Designing a small helical binder against a Sulfuracidifex PIN domain

A valine on a strand, its backbone open to hydrogen bonding, was the most distinctive residue of this site. It belonged to the target, a PIN domain-containing protein from Sulfuracidifex, and the binder was a 65-residue minibinder. All structures and binding effects described here were predicted by computation, and none was measured.

Target sequence: MIIVVAPSAYSLLPELAEIQKKENVVFYLTTMGISFALKHKIDVDSFLDVGFKVRAFSHKPPKVPGIEDYELEAALVAKELDGFLLTTDEKVKQRAEELGVKIIDLESLSRSS

Starting binder: QESRARKLLESVLKFAQEPGDEDYREVFEQMLETVKEEAKEVEDNEEELKLLRIAERILESILER

A model of the two together, with the target as the first chain:
Amino acid sequence: MIIVVAPSAYSLLPELAEIQKKENVVFYLTTMGISFALKHKIDVDSFLDVGFKVRAFSHKPPKVPGIEDYELEAALVAKELDGFLLTTDEKVKQRAEELGVKIIDLESLSRSS
Amino acid sequence: QESRARKLLESVLKFAQEPGDEDYREVFEQMLETVKEEAKEVEDNEEELKLLRIAERILESILER
């Protein structure tokens, strides 16, 4: 199962690392997401070290009102990989669903463990 | 504050966002080599090593494609 972590959900990374130990899941961060994390001093190196992967969207993204470019990147990568987007931001969730992106939440992941 | 490690990481992120993976594979391989060499030069600087490890992991993930 492929899950792309939106920057809005980076506060959950420690919990996702614990879930990764128990589940057959591949977590992806995105290149604009890492730029966001560096700007906001969010630790990402520990998670890359334990197997989180990195991707950028392989095409020119469309313009989507009401969503930040780094959140849109995560949604588009999730769609491109035929995976799920994990986000805690309701606006990001709504925009991603309008784009046909599958959404997963932390509660669903925790119950599957 | 601009360090060599931060500039390297920012270059990796910039190139990773460009379309056309096949045209850039040699560039990414060269960047990975540079990142590994720079890590040897700053082995006593934990903050610099952290940035270079991030850059290394990004490049490894891209080159797996």

That valine was the target's V54. The binder's third helix lay against it and against the target's L48 and acidic D45 and D49, while the first helix met the target's T31, I34 and L38. Each candidate carried mutations in the binder and was compared with the best design so far.

The first candidate combined Q17→T, I54→M and R57→I. Q17 had rested on the target's T31, I54 on its D45 and L48, and R57 on L48, with a salt bridge to D49. Introducing these mutations greatly lowered predicted affinity. No reliable placement emerged, so the lost salt bridge was only one possible cause.

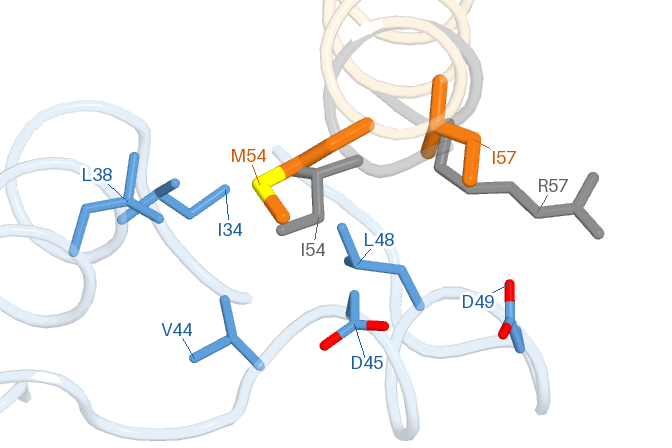
I54→M and R57→I near the target's D45, L48 and D49, with old side chains gray, new ones orange and target residues blue. Here and below, any dashes link polar atoms that lie close in one sampled model; the discussion ignores those that don't recur across predictions.

D23→E lengthened an acidic loop residue that had no steady contact with the target. The predicted binding was about the same. The glutamate made no steady contact either, which probably explained the indifference, and it was not kept.

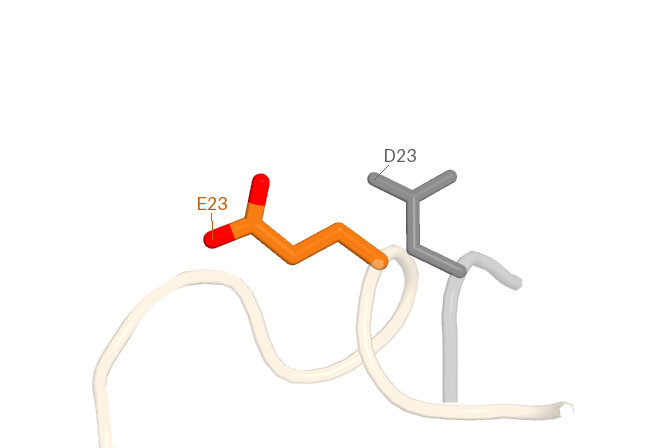
D23→E, with no target residue close enough to draw.

Next came A16→D, Q17→H and E64→R. A16 had grazed the target's T31 and A56, Q17 had rested on T31, and E64 had formed a salt bridge with the target's K53. Computed against the starting design, binding was far worse, and the complex was uncertain. Placing arginine opposite lysine, or burying an aspartate, might have been responsible.

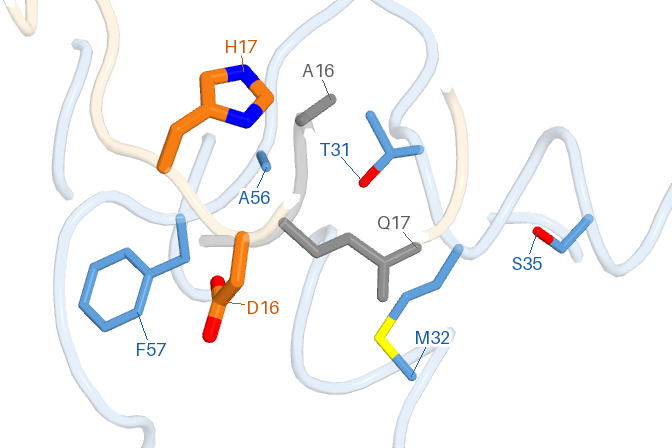
Q17→H and A16→D laid onto the earlier pose, near the target's T31, M32 and A56.

Another candidate carried L9→A, K50→R and S61→T. L9 had leaned on the target's L38 and K50 on its D45, while S61 had hydrogen-bonded to the target's R55 and V54 backbone. The prediction classed this mutant as strongly affinity-reducing. With no trustworthy pose, lost hydrophobic contact at 9 and crowding at 61 both remained plausible.

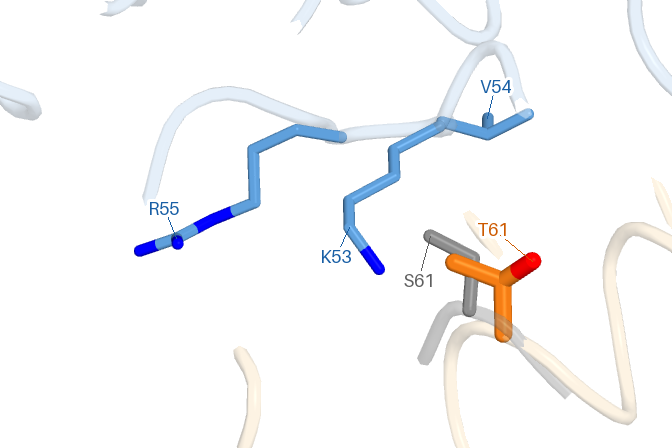
S61→T beside the target's K53, V54 and R55.

I58→V shortened a third-helix side chain that had touched the target's I34 and V54. With it included, the binder was expected to outbind the starting design. Valine kept the V54 contact, and the binder's P19 reached the target's K60. Removing one carbon may have let the binder settle differently. This became the best design so far.

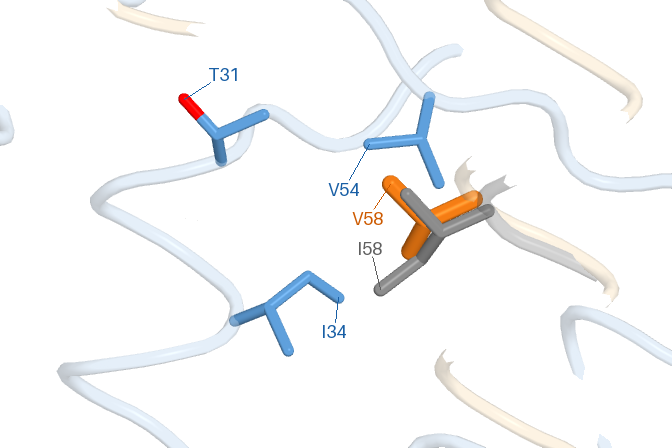
I58→V among the target's T31, I34 and V54.

Q17→N, G20→S and I62→V were then tried together. Q17 had lain against the target's T31 and M32, G20 had shared a backbone hydrogen bond with its S58, and I62 had brushed its V54 and R55. Introducing them lowered predicted affinity. N17 hydrogen-bonded to the target's T31, S35 and M32 backbone, but the S58 bond disappeared, as did the binder's V58 contact with V54 and its E64 salt bridge. Those losses may have outweighed the gains.

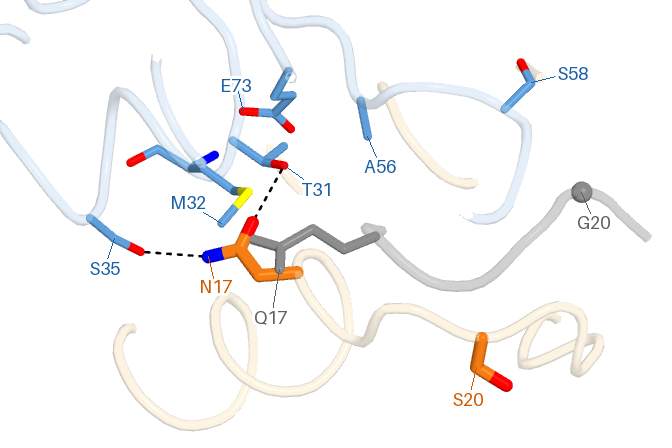
Q17→N and G20→S near the target's T31, M32, S35 and S58.

I62→V was also tried alone, trimming the residue that had brushed the target's V54 and R55. The predicted effect on binding was a loss. Valine made no steady contact, and the binder's S61 came away from the target's K53, suggesting that isoleucine helped seat this end of the helix in this design.

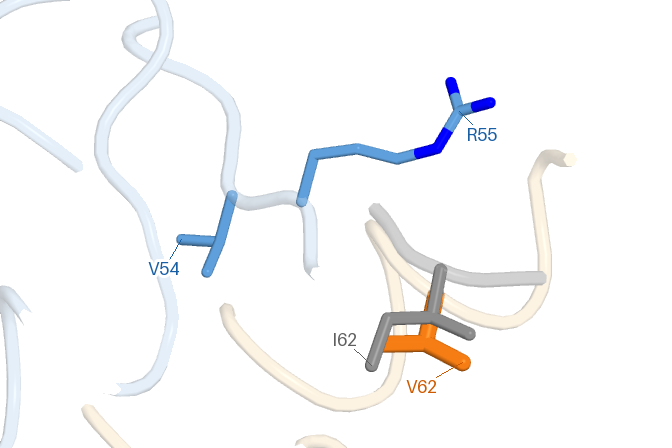
I62→V near the target's V54 and R55.

The following candidate carried R6→V, S61→L and E64→R. R6 had only skimmed the target's L38, S61 had fitted against its K53, V54 and R55, and E64 had paired with K53. The computed outcome was strongly negative for binding, and no dependable pose was found. Leucine's bulk beside the strand and charge repulsion at 64 were both suspects.

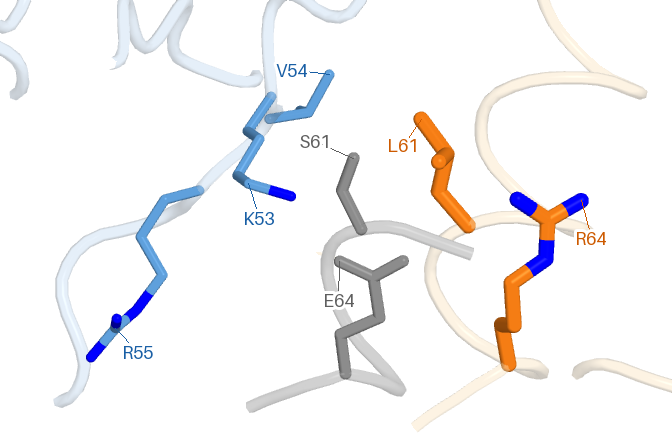
S61→L and E64→R facing the target's K53, V54 and R55.

Q17→N on its own shortened the amide side chain lying against the target's T31 and M32. It was predicted to be affinity-reducing. Asparagine hydrogen-bonded to T31 but lost the close fit against both residues, apparently a poor exchange in this setting.

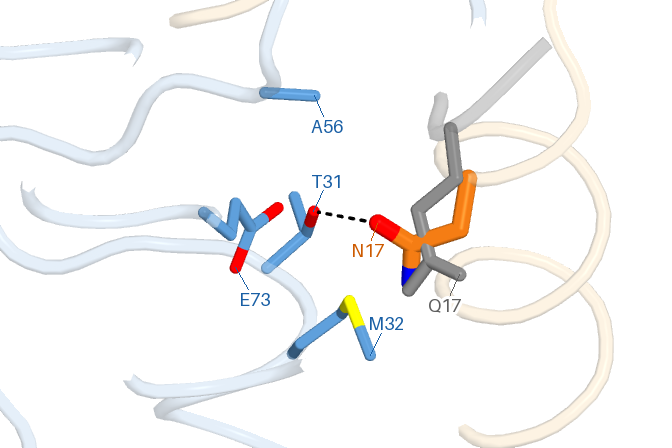
Q17→N near the target's T31 and M32.

S61→A removed the hydroxyl from the serine that had touched the target's K53 and hydrogen-bonded to its V54 and R55. With this mutation, the binder was expected to fall far short of the best design so far. Alanine still touched V54, but the hydrogen bonds vanished, along with a salt bridge from the binder's K50 to the target's D43. A methyl group alone seemed a poor partner for the exposed backbone.

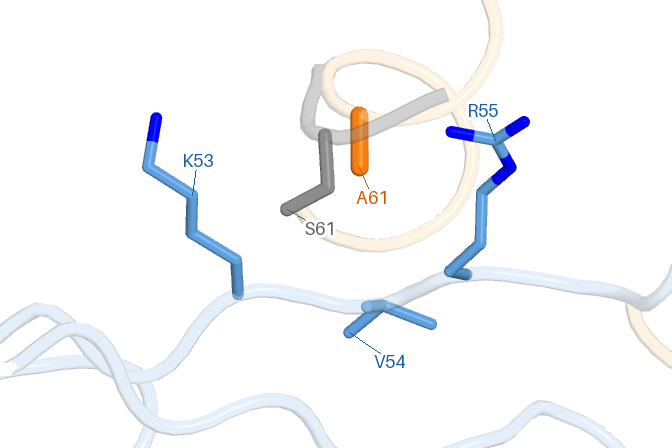
S61→A against the target's K53, V54 and R55.

Q17→N, S61→G and R65→Q came next. Q17 had rested on the target's T31 and M32, S61 had bonded to its strand, and R65 had lain against the like-charged R55 of the target. Introducing the three raised predicted affinity, and this became the best design so far.

N17 hydrogen-bonded to the target's T31, S35 and M32 backbone. Q65 lay against the target's R55 and A56 and bonded to the A56 backbone and S58. G61 hardly touched V54, while the binder's A16 and I62 closed on T31. Relieving repulsion and making room at 61 may have allowed a new fit, repaying the loss of the serine's bonds and of the K50 and E64 salt bridges. No single mutation could take the credit.

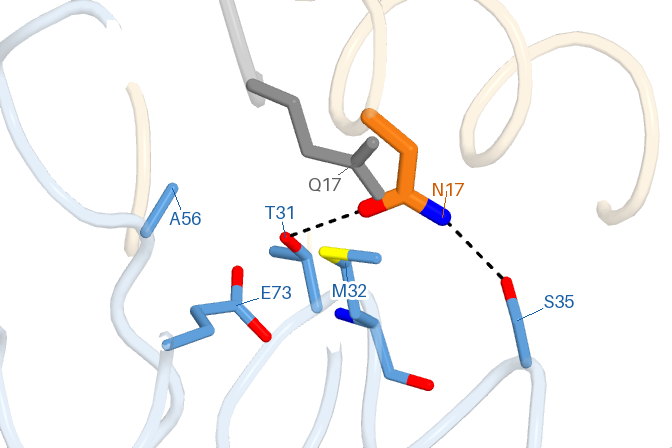
Q17→N beside the target's T31, M32 and S35.

On that new base, a candidate combined G20→A, I54→G and G61→D. The glycines had lightly touched the target's K60 and V54, respectively, while I54 had sat against its V44, D45 and L48. The prediction was a loss of binding. D61 gained a salt bridge to the target's K53 and a bond to the V54 backbone, but G54 made little contact, and the binder's K50 and R57 lost their partners. Emptying position 54, with a residue that also destabilizes helices, may have loosened that region.

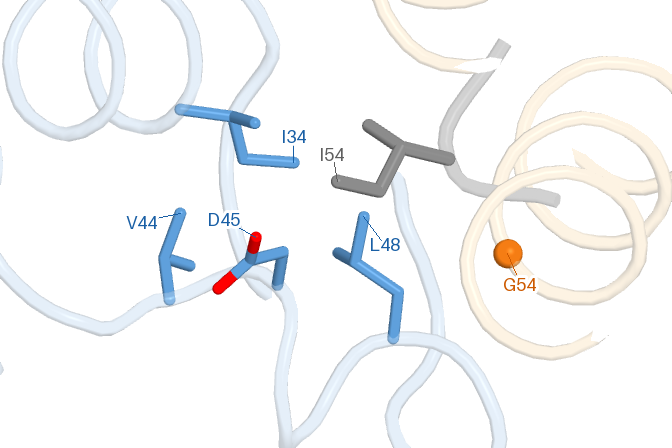
I54→G near the target's V44, D45 and L48.

K50→F, R53→K and Q65→H followed. K50 had leaned on the target's D45, R53 had formed a salt bridge with it, and Q65 had bonded to the target's A56 backbone and S58. Computed binding was far below the best design so far. F50 still touched D45, the new lysine paired with the target's D49 instead, and H65 contacted only its R55. Losing the loop hydrogen bonds and the positive charge around D45 could both have contributed.

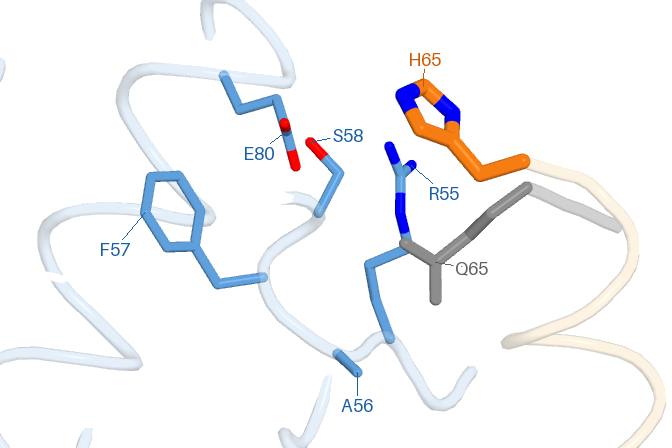
Q65→H near the target's R55, A56 and S58.

Another candidate carried L9→F, D21→S and Q65→S. L9 had touched the target's L38, D21 had hydrogen-bonded to its K60 backbone, and Q65 had engaged its R55, A56 and S58. This mutant was predicted to be strongly affinity-reducing, and its position on the target was unresolved. Phenylalanine may have been too large, or the serines too short for the old hydrogen bonds.

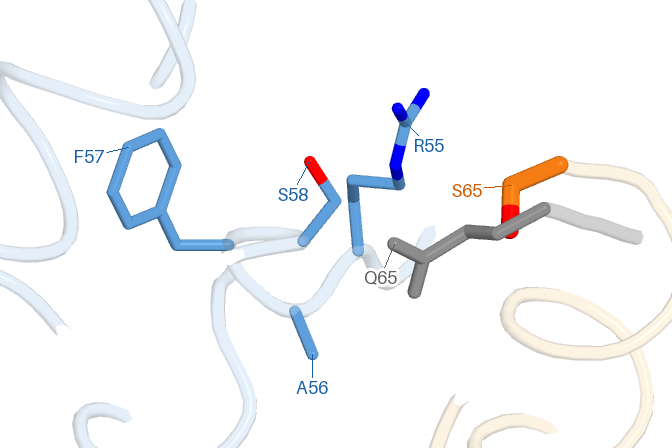
Q65→S near the target's R55, A56 and S58.

K7→Q neutralized a first-helix residue with no lasting target contact. The resulting binder was expected to track the best design so far closely. Q7 also stayed clear of the target, which probably explained why little changed, although the binder's L13 lost touch with the target's T31. It was not carried forward.

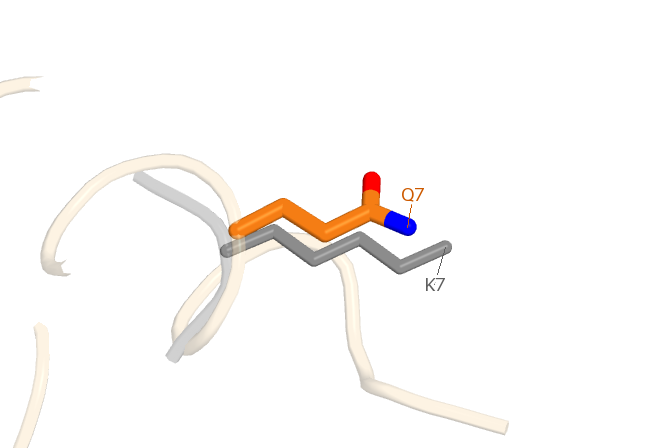
K7→Q, with no target residue within drawing distance.

E43→P, I54→T and R57→Y were tried next. E43 had made no steady contact, I54 had met the target's V44, D45 and L48, and R57 had covered L48 and paired with D49. Introducing them left predicted affinity about the same, and they were not kept. T54 made only light contacts, while Y57 lay against L48 and D49 and hydrogen-bonded to D49. Tyrosine, offering both a broad surface and a polar tip, may have offset the smaller residue at 54.

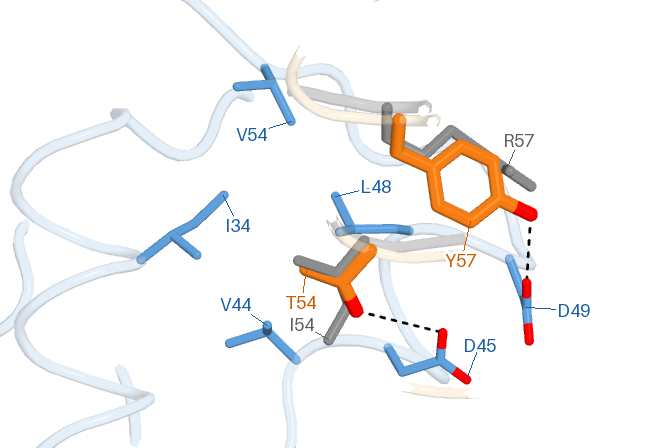
R57→Y and I54→T near the target's D45, L48 and D49.

N17→E replaced the asparagine that had hydrogen-bonded to the target's T31, S35 and M32 backbone. The predicted result was weaker binding. Glutamate kept only a contact with M32. Being longer, charged and unable to donate a side-chain hydrogen bond, it probably could not reproduce that network.

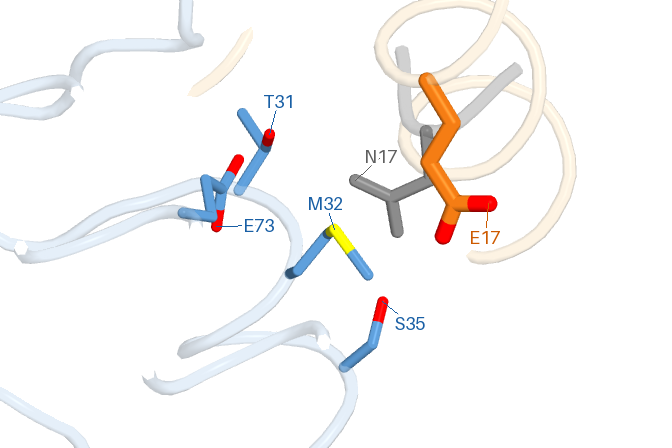
N17→E near the target's T31, M32, S35 and E73.

L13→D, K50→F and Q65→Y made up another candidate. L13 had sat against the target's T31 and I34, K50 against its D45, and Q65 along its R55, A56 and S58. The computed outcome was strongly negative, with no credible arrangement of the complex. Burying a charge against I34 was a likely cost, though the other mutations could also have hurt.

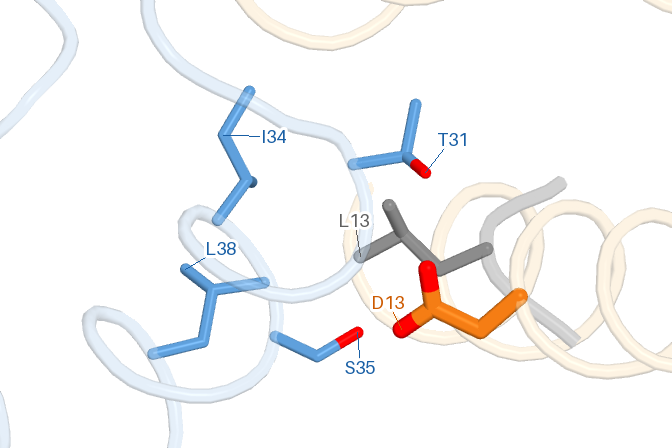
L13→D laid onto the earlier pose, near the target's T31, I34 and L38.

E2→K, E56→R and I62→V were then combined. Neither glutamate had touched the target steadily, while I62 had rested on its T31. The prediction classed this mutant as affinity-enhancing, and it was kept. K2 and R56 made no steady contacts, V62 only grazed the target's T31 and A56, and the binder's R57 lost its salt bridge to D49, so the contacts did not explain the gain. Added positive charge might have suited the site's acidic residues, or the new setting might have changed the effect of I62→V, which had been unfavorable alone in an earlier design.

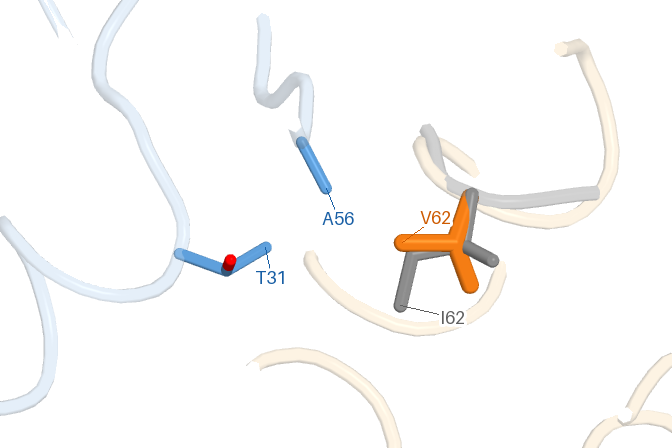
I62→V near the target's T31 and A56.

That candidate was the best overall, predicted to bind far better than the start and with a confidently modelled interface. It carried E2→K, Q17→N, E56→R, I58→V, S61→G, I62→V and R65→Q.

Final binder: QKSRARKLLESVLKFANEPGDEDYREVFEQMLETVKEEAKEVEDNEEELKLLRIARRVLEGVLEQ

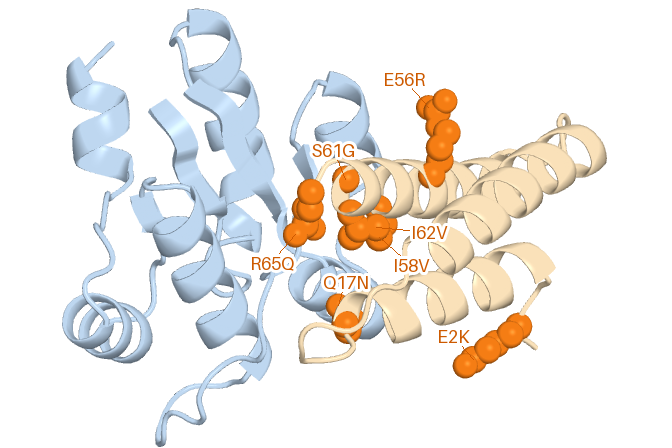
The final complex, with the target pale blue, the binder pale orange and side chains that differ from the start as orange spheres.

The predictions favored a hydrophobic middle with well-placed polar residues around it. The binder's L9, L13, A16 and V58 covered the target's L38, I34 and T31, and its I54 met V44, D45 and L48. Positive residues at 50 and 53 faced the target's D45. Position 57 covered the target's L48, with arginine or, in one combination, tyrosine, and a salt bridge to D49 proved dispensable.

The predictions also favored neutral amides at 17 and 65, bonding to the target's T31, M32 and S35 and to its A56 and S58, respectively. Context mattered, because asparagine at 17 and glycine at 61 were favorable only as part of a set with glutamine at 65. Beside the target's V54, position 61 suited a hydrogen-bonding serine or, in that set, glycine.

The clearest things to avoid were alanine in place of S61 and glutamate in place of N17. Acids at 13 or 16, larger residues at 61, glycine at 54, arginine at 64, and replacements for L9, K50 or Q65 all appeared in candidates with weaker predicted binding, but only alongside other mutations, so those warnings were less certain.